Scientist: A phenylalanine in a surface loop marks this site on our target, DNA polymerase III subunit chi from Sphingosinicella.

The target reads: MSDALTPVGFYHCTRSRPFDVVPVLAGKAIEAGHRVLVHASHGNELDALDSHLWTYDPGSFLPHGRDNPAVQPVLLSDDFAPANGADLLISVGGKLPGDPAVFARVLYLFDGNDEDSLTAARAHWRALKAREGVQPVYWTQSEKGGWQKAG

The starting 90-residue minibinder reads: NGPAAQELLRIVREAETGNLEVVREAVRVGRQVDSGNERFKNFIRNLELAEESLVAQPHMRPRLEAKALEVMRALAEFLEENAEEFGVRL

In silico complex, binder last:
Amino acid sequence: MSDALTPVGFYHCTRSRPFDVVPVLAGKAIEAGHRVLVHASHGNELDALDSHLWTYDPGSFLPHGRDNPAVQPVLLSDDFAPANGADLLISVGGKLPGDPAVFARVLYLFDGNDEDSLTAARAHWRALKAREGVQPVYWTQSEKGGWQKAG
Amino acid sequence: NGPAAQELLRIVREAETGNLEVVREAVRVGRQVDSGNERFKNFIRNLELAEESLVAQPHMRPRLEAKALEVMRALAEFLEENAEEFGVRL
Repeated sequence: MSDALTPVGFYHCTRSRPFDVVPVLAGKAIEAGHRVLVHASHGNELDALDSHLWTYDPGSFLPHGRDNPAVQPVLLSDDFAPANGADLLISVGGKLPGDPAVFARVLYLFDGNDEDSLTAARAHWRALKAREGVQPVYWTQSEKGGWQKAG
Repeated sequence: NGPAAQELLRIVREAETGNLEVVREAVRVGRQVDSGNERFKNFIRNLELAEESLVAQPHMRPRLEAKALEVMRALAEFLEENAEEFGVRL
């Protein structure tokens, strides 16, 4: 039984696009022993993510897939069910699950250069601030591209 | 140590496929290289992940083998670029 709040990190992407951040965050999560679910709302976004995770760095191997969830350290899905046993969610499609606390940690990535994405992020932030069991945390990118906690 | 690093370079340079047998041999020899170089350690970790994936997902082997080969070629280039550090001959 865990009494800890689930952190929901709001990653305000300005120097990088959300898709470009996914391999970095998923890679760190796998190194730390997590299984990851990466959520996007549409099939074309999932296809783009799948291709990107194979090609972003020729020297990297980040195992992932949309099929056979039980064997995927990183599952790409348009559903929030952690079918691969994921305890960490990375959302890039602008959505959050009804109960984010089913995950040990949530990373919500949004494009800070897109007004619709900013509007959605603000709405999610307000909703989560009023919710028990979760702790929204805000991250911004420095000029060098690193992440800084801002609240 | 130069002999293990030289053998690793031969394996990854000469590889024509990233099949399980070749990846296992690269991992085995790579673990014998005593190096504090973080990028080298990441290459070996990535090959270990490739080995695990090739075992777990036989239906995905063509894709996984192609990516594993890409990792091995990147490792060969890395060893060549750092030949003095690793004691390898070009």

Colleague: Every structure and change in binding here is computed, not measured.

Scientist: Does the swap V71T improve recognition of the target?

Colleague: No, predicted recognition is about the same, so the start remains our baseline. In the binder's fourth helix, threonine touches target Gly59 as valine does. It adds a hydrogen bond to the target's Ser60 backbone, while binder Asn46 loses one to the target's Phe61 backbone, perhaps an even trade.

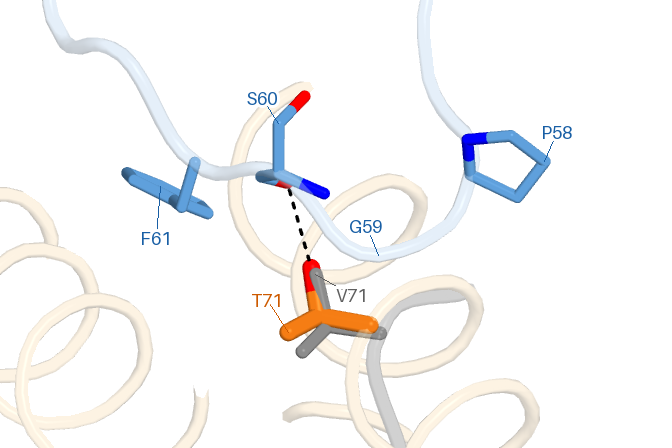
V71T is shown with the old side chain gray, the new one orange, and target Pro58, Gly59, Ser60 and Phe61 blue. These views use one predicted model apiece and draw its polar contacts as dashes; the text goes by what most predictions agree on, which may be fewer bonds.

Scientist: What does A50M do to the interaction?

Colleague: It tightens the modelled interaction, and this mutant becomes the baseline. Both side chains meet target Phe61 from the third helix, but the longer methionine probably covers the ring better. Binder Leu49 also gains contact with that phenylalanine, while binder Asn46 loses its packing and hydrogen bond there.

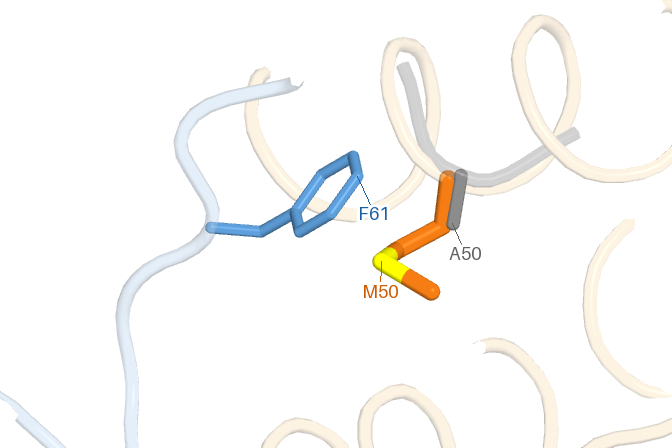
A50M is shown beside target Phe61.

Scientist: Do L49Y and R61A together hurt or help?

Colleague: They help predicted binding, and both carry forward. Tyrosine keeps leucine's contacts with target Ile30, Phe61 and Pro63, and its ring may fill that nonpolar patch better. Binder position 61, in the fourth helix, has no lasting target contact either way. Still, neither swap can be credited alone.

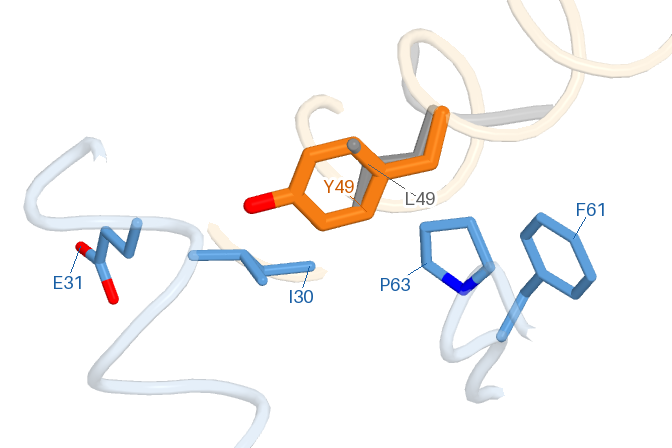
L49Y is shown with target Ile30, Glu31, Phe61 and Pro63.

Scientist: Imagine the baseline with only A56Y and R63F added. How does its affinity compare?

Colleague: Predicted affinity is far lower, so both are dropped. Binder Ala56 rests against target Val71, and binder Arg63 against target Trp54, whereas the aromatic replacements only graze those partners. The rigid rings may fit poorly, though either could be responsible.

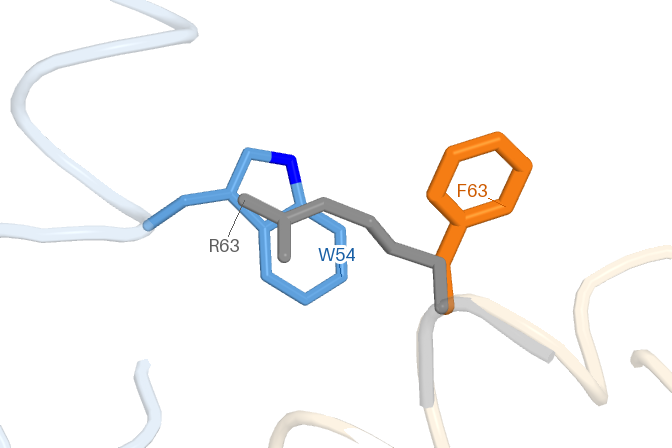
R63F is shown beside target Trp54.

Scientist: Would K67L be a gain or a loss?

Colleague: A large predicted loss, so lysine stays. From the fourth helix, it hydrogen-bonds to the backbone of target Trp54, Asp57 and Ser60, and lies against target Trp54 and Phe61. Leucine's side chain cannot make those bonds, which may be why this mutant has no reliable modelled placement.

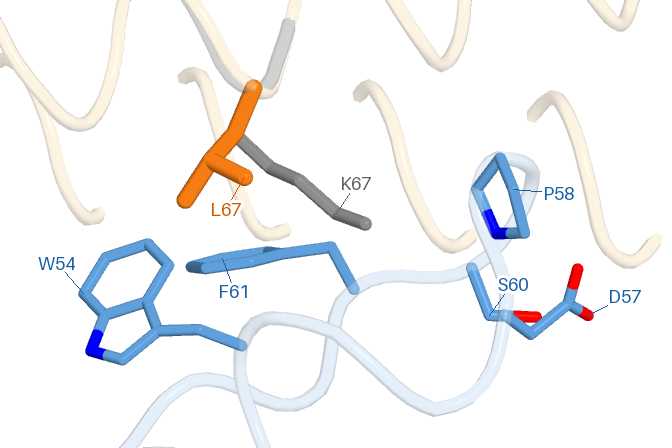
K67L is laid onto the earlier design's pose, with target Trp54, Asp57, Pro58, Ser60 and Phe61.

Scientist: Is A74L likely to make the binder stickier?

Colleague: No, it is predicted to be less sticky, and alanine stays. This fourth-helix alanine just brushes target Gly59. Leucine reaches target Pro58, whose backbone gains a bond from binder Lys67, but binder Phe43 leaves target Gly59. The bulk may unsettle the fit around that loop.

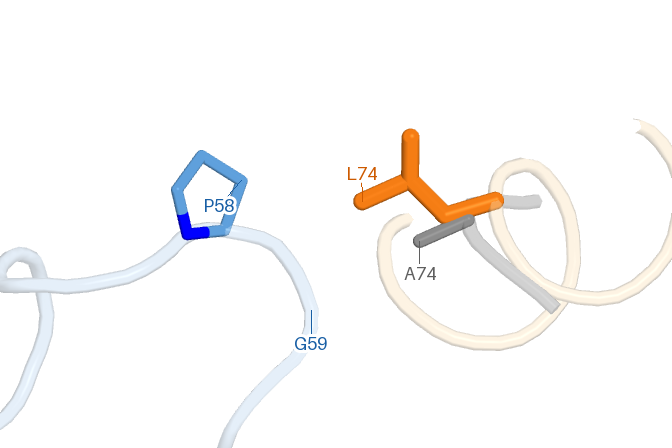
A74L is shown with target Pro58 and Gly59.

Scientist: Does K67M improve recognition?

Colleague: No, computed recognition worsens greatly, and the baseline stands. The binder sits differently, with methionine against target Ser51 and Trp54 and lysine's backbone bonds gone. As with leucine, a nonpolar chain seems unable to replace the charged amino group.

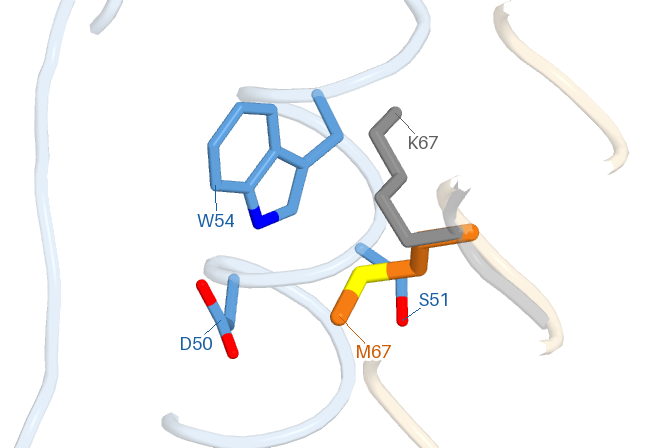
K67M is shown with target Asp50, Ser51 and Trp54, the old binder laid onto the new pose.

Scientist: What do R45V and Q57V do to the interaction?

Colleague: They loosen it in the prediction, so neither is kept. Binder position 45 loses its salt bridge and packing with target Glu31. Binder loop position 57 still touches target Val71 but gives up its hydrogen bond to target Gln72, and binder Ala56 loses its contact with that valine. Either polar loss could matter.

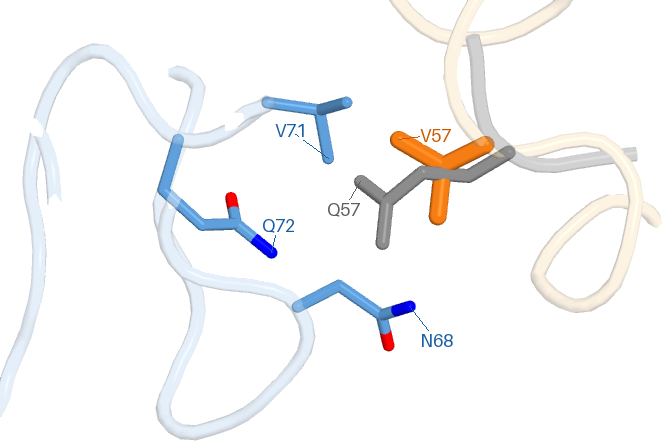
Q57V is shown with target Asn68, Val71 and Gln72.

Scientist: Do F43W and Y49K hurt or help?

Colleague: They hurt predicted binding badly and are discarded. Tryptophan retains phenylalanine's contact with target Gly59. Lysine keeps target Phe61 and Pro63, loses Ile30, and forms a salt bridge with target Glu31, which binder Arg45 no longer lies against. Charge may suit this patch poorly, but tryptophan's bulk could also contribute.

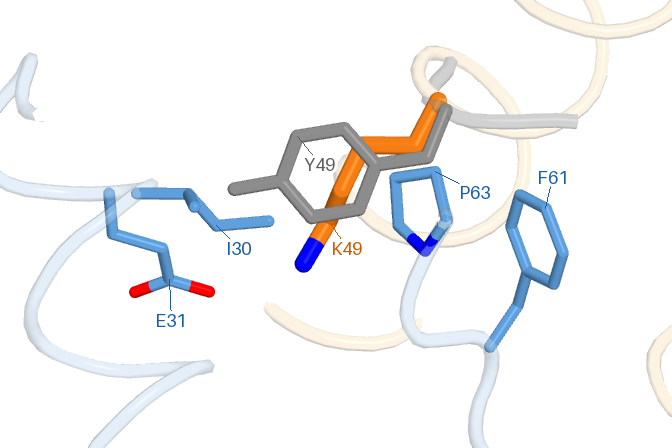
Y49K is shown with target Ile30, Glu31, Phe61 and Pro63.

Scientist: Suppose a mutant differs from the baseline only by N46S. How does its affinity compare?

Colleague: Expected affinity is higher, making this the baseline. In the third helix, serine trades asparagine's bond to the target's Gly59 backbone for one to the Phe61 backbone, and touches target Phe61 as well as Ser60. Binder Arg39 gains a salt bridge with target Asp57, and binder Asn42 a hydrogen bond to target Ser60, though binder Lys67 leaves target Phe61. The smaller residue may let the loop settle closer.

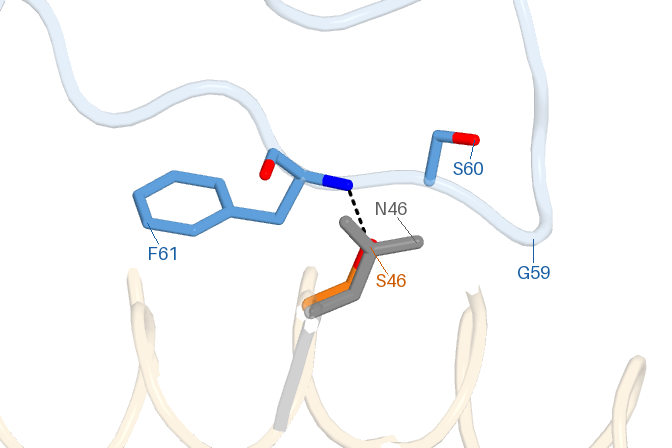
N46S is shown with target Gly59, Ser60 and Phe61.

Scientist: Would M50L be a gain or a loss?

Colleague: Neither, by prediction, so methionine stays. Both lean on target Phe61, and binder Lys67 regains contact with it. Either sizeable nonpolar chain seems to serve.

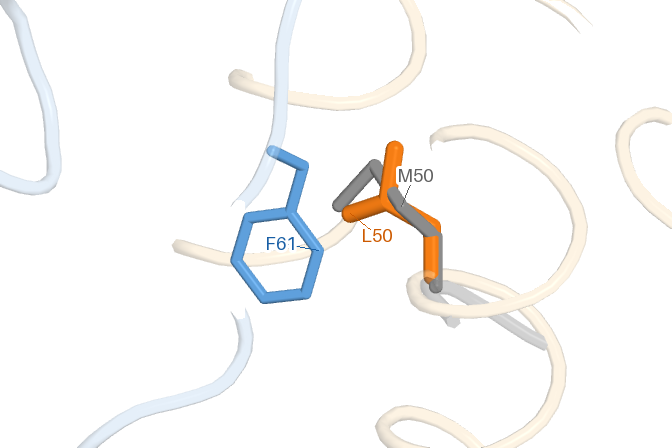
M50L is shown beside target Phe61.

Scientist: Is S46R likely to make the binder stickier?

Colleague: No, far less sticky in the model, and serine stays. Arginine keeps the packing and backbone bond with target Phe61 but loses target Ser60, which binder Val71 now touches. Binder Arg39, Asn42 and Phe43 lose their links to target Asp57, Ser60 and Gly59 respectively, suggesting that the long chain crowds the loop.

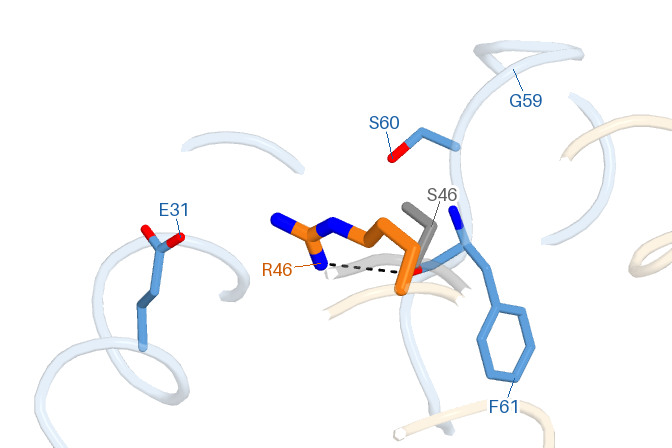
S46R is shown with target Glu31, Gly59, Ser60 and Phe61.

Scientist: Does Y49V improve recognition?

Colleague: No, predicted recognition worsens, so tyrosine remains. Valine still meets target Phe61 and Pro63 but misses Ile30, apparently too short to span the patch.

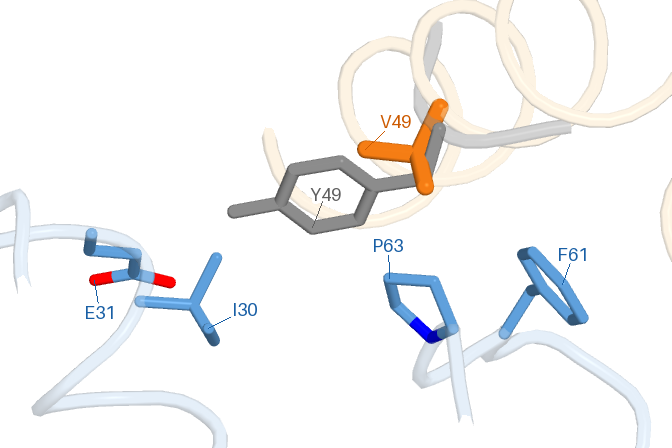
Y49V is shown with target Ile30, Glu31, Phe61 and Pro63.

Scientist: What do N42D and S46A do to the interaction?

Colleague: They loosen the computed interaction sharply, and neither is kept. Aspartate loses asparagine's bond to target Ser60, while alanine retains only packing against target Phe61. Binder Tyr49 leaves target Ile30 and bonds to target Gln72 and the His64 backbone, and binder Ser53 leaves target Phe61. Target Glu31 loses its bridge to binder Arg45 and has the like-charged binder Glu38 nearby. Losing both loop bonds may shift the helix, but the swaps' effects cannot be separated.

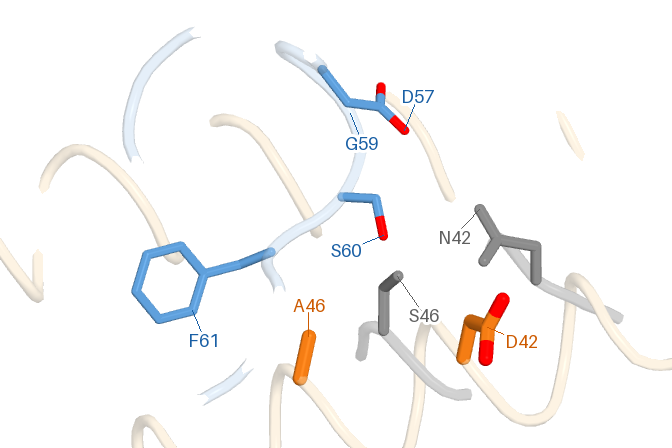
S46A and N42D are shown with target Asp57, Gly59, Ser60 and Phe61.

Scientist: Does R63L hurt or help?

Colleague: Neither, in the prediction, so arginine stays. Both lie against target Trp54, suggesting that the carbon chain matters more here than the charge.

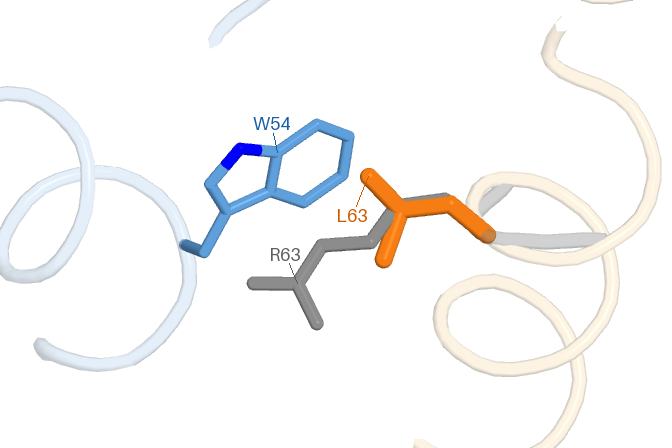
R63L is shown beside target Trp54.

Scientist: Imagine F43L alone on the baseline. How does affinity compare?

Colleague: Predicted affinity is roughly unchanged, and phenylalanine stays. Both cover target Gly59 from the third helix, so an aromatic ring seems unnecessary.

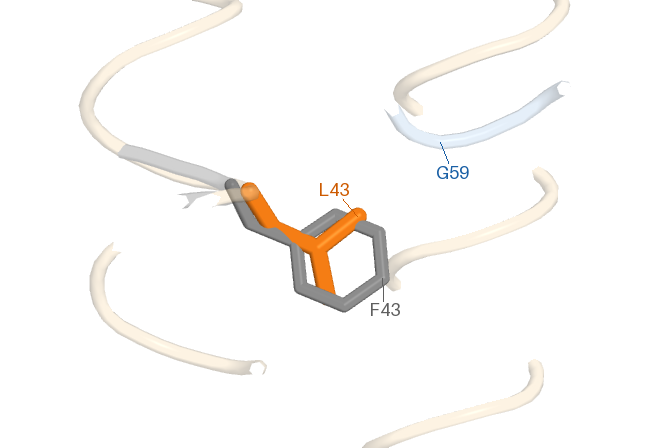
F43L is shown beside target Gly59.

Scientist: Which design comes out best overall?

Colleague: The one carrying N46S, L49Y, A50M and R61A, with a confidently modelled interface and far better predicted binding than the start: NGPAAQELLRIVREAETGNLEVVREAVRVGRQVDSGNERFKNFIRSLEYMEESLVAQPHMAPRLEAKALEVMRALAEFLEENAEEFGVRL

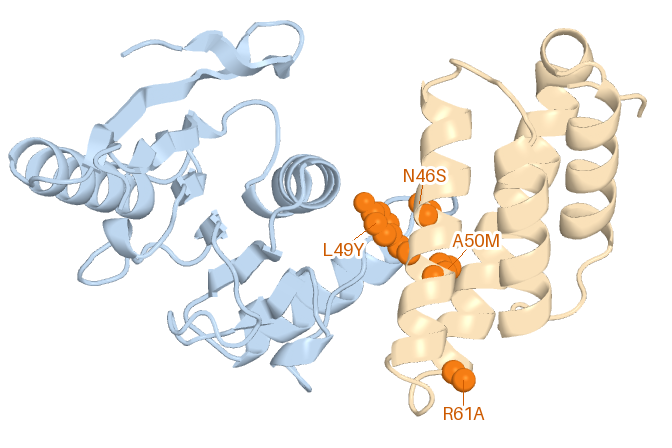
The final complex shows the target pale blue, the binder pale orange, and side chains differing from the start as orange spheres.

Scientist: What does this target want from a binder?

Colleague: The predictions favor hydrogen bonds to the target's backbone between Trp54 and Phe61, surrounded by nonpolar packing. On the binder, that means lysine at 67, a small serine at 46, methionine or leucine at 50, and a large residue such as tyrosine at 49 that reaches target Ile30. Binder positions 43 and 63 tolerate leucine.

They also favor keeping the polar contacts of binder Asn42, Arg45 and Gln57, and avoiding aromatics at 56 and 63 together, though that evidence comes from paired swaps. They disfavor nonpolar replacements at binder position 67, a short chain at 49, and added bulk at 46 or 74.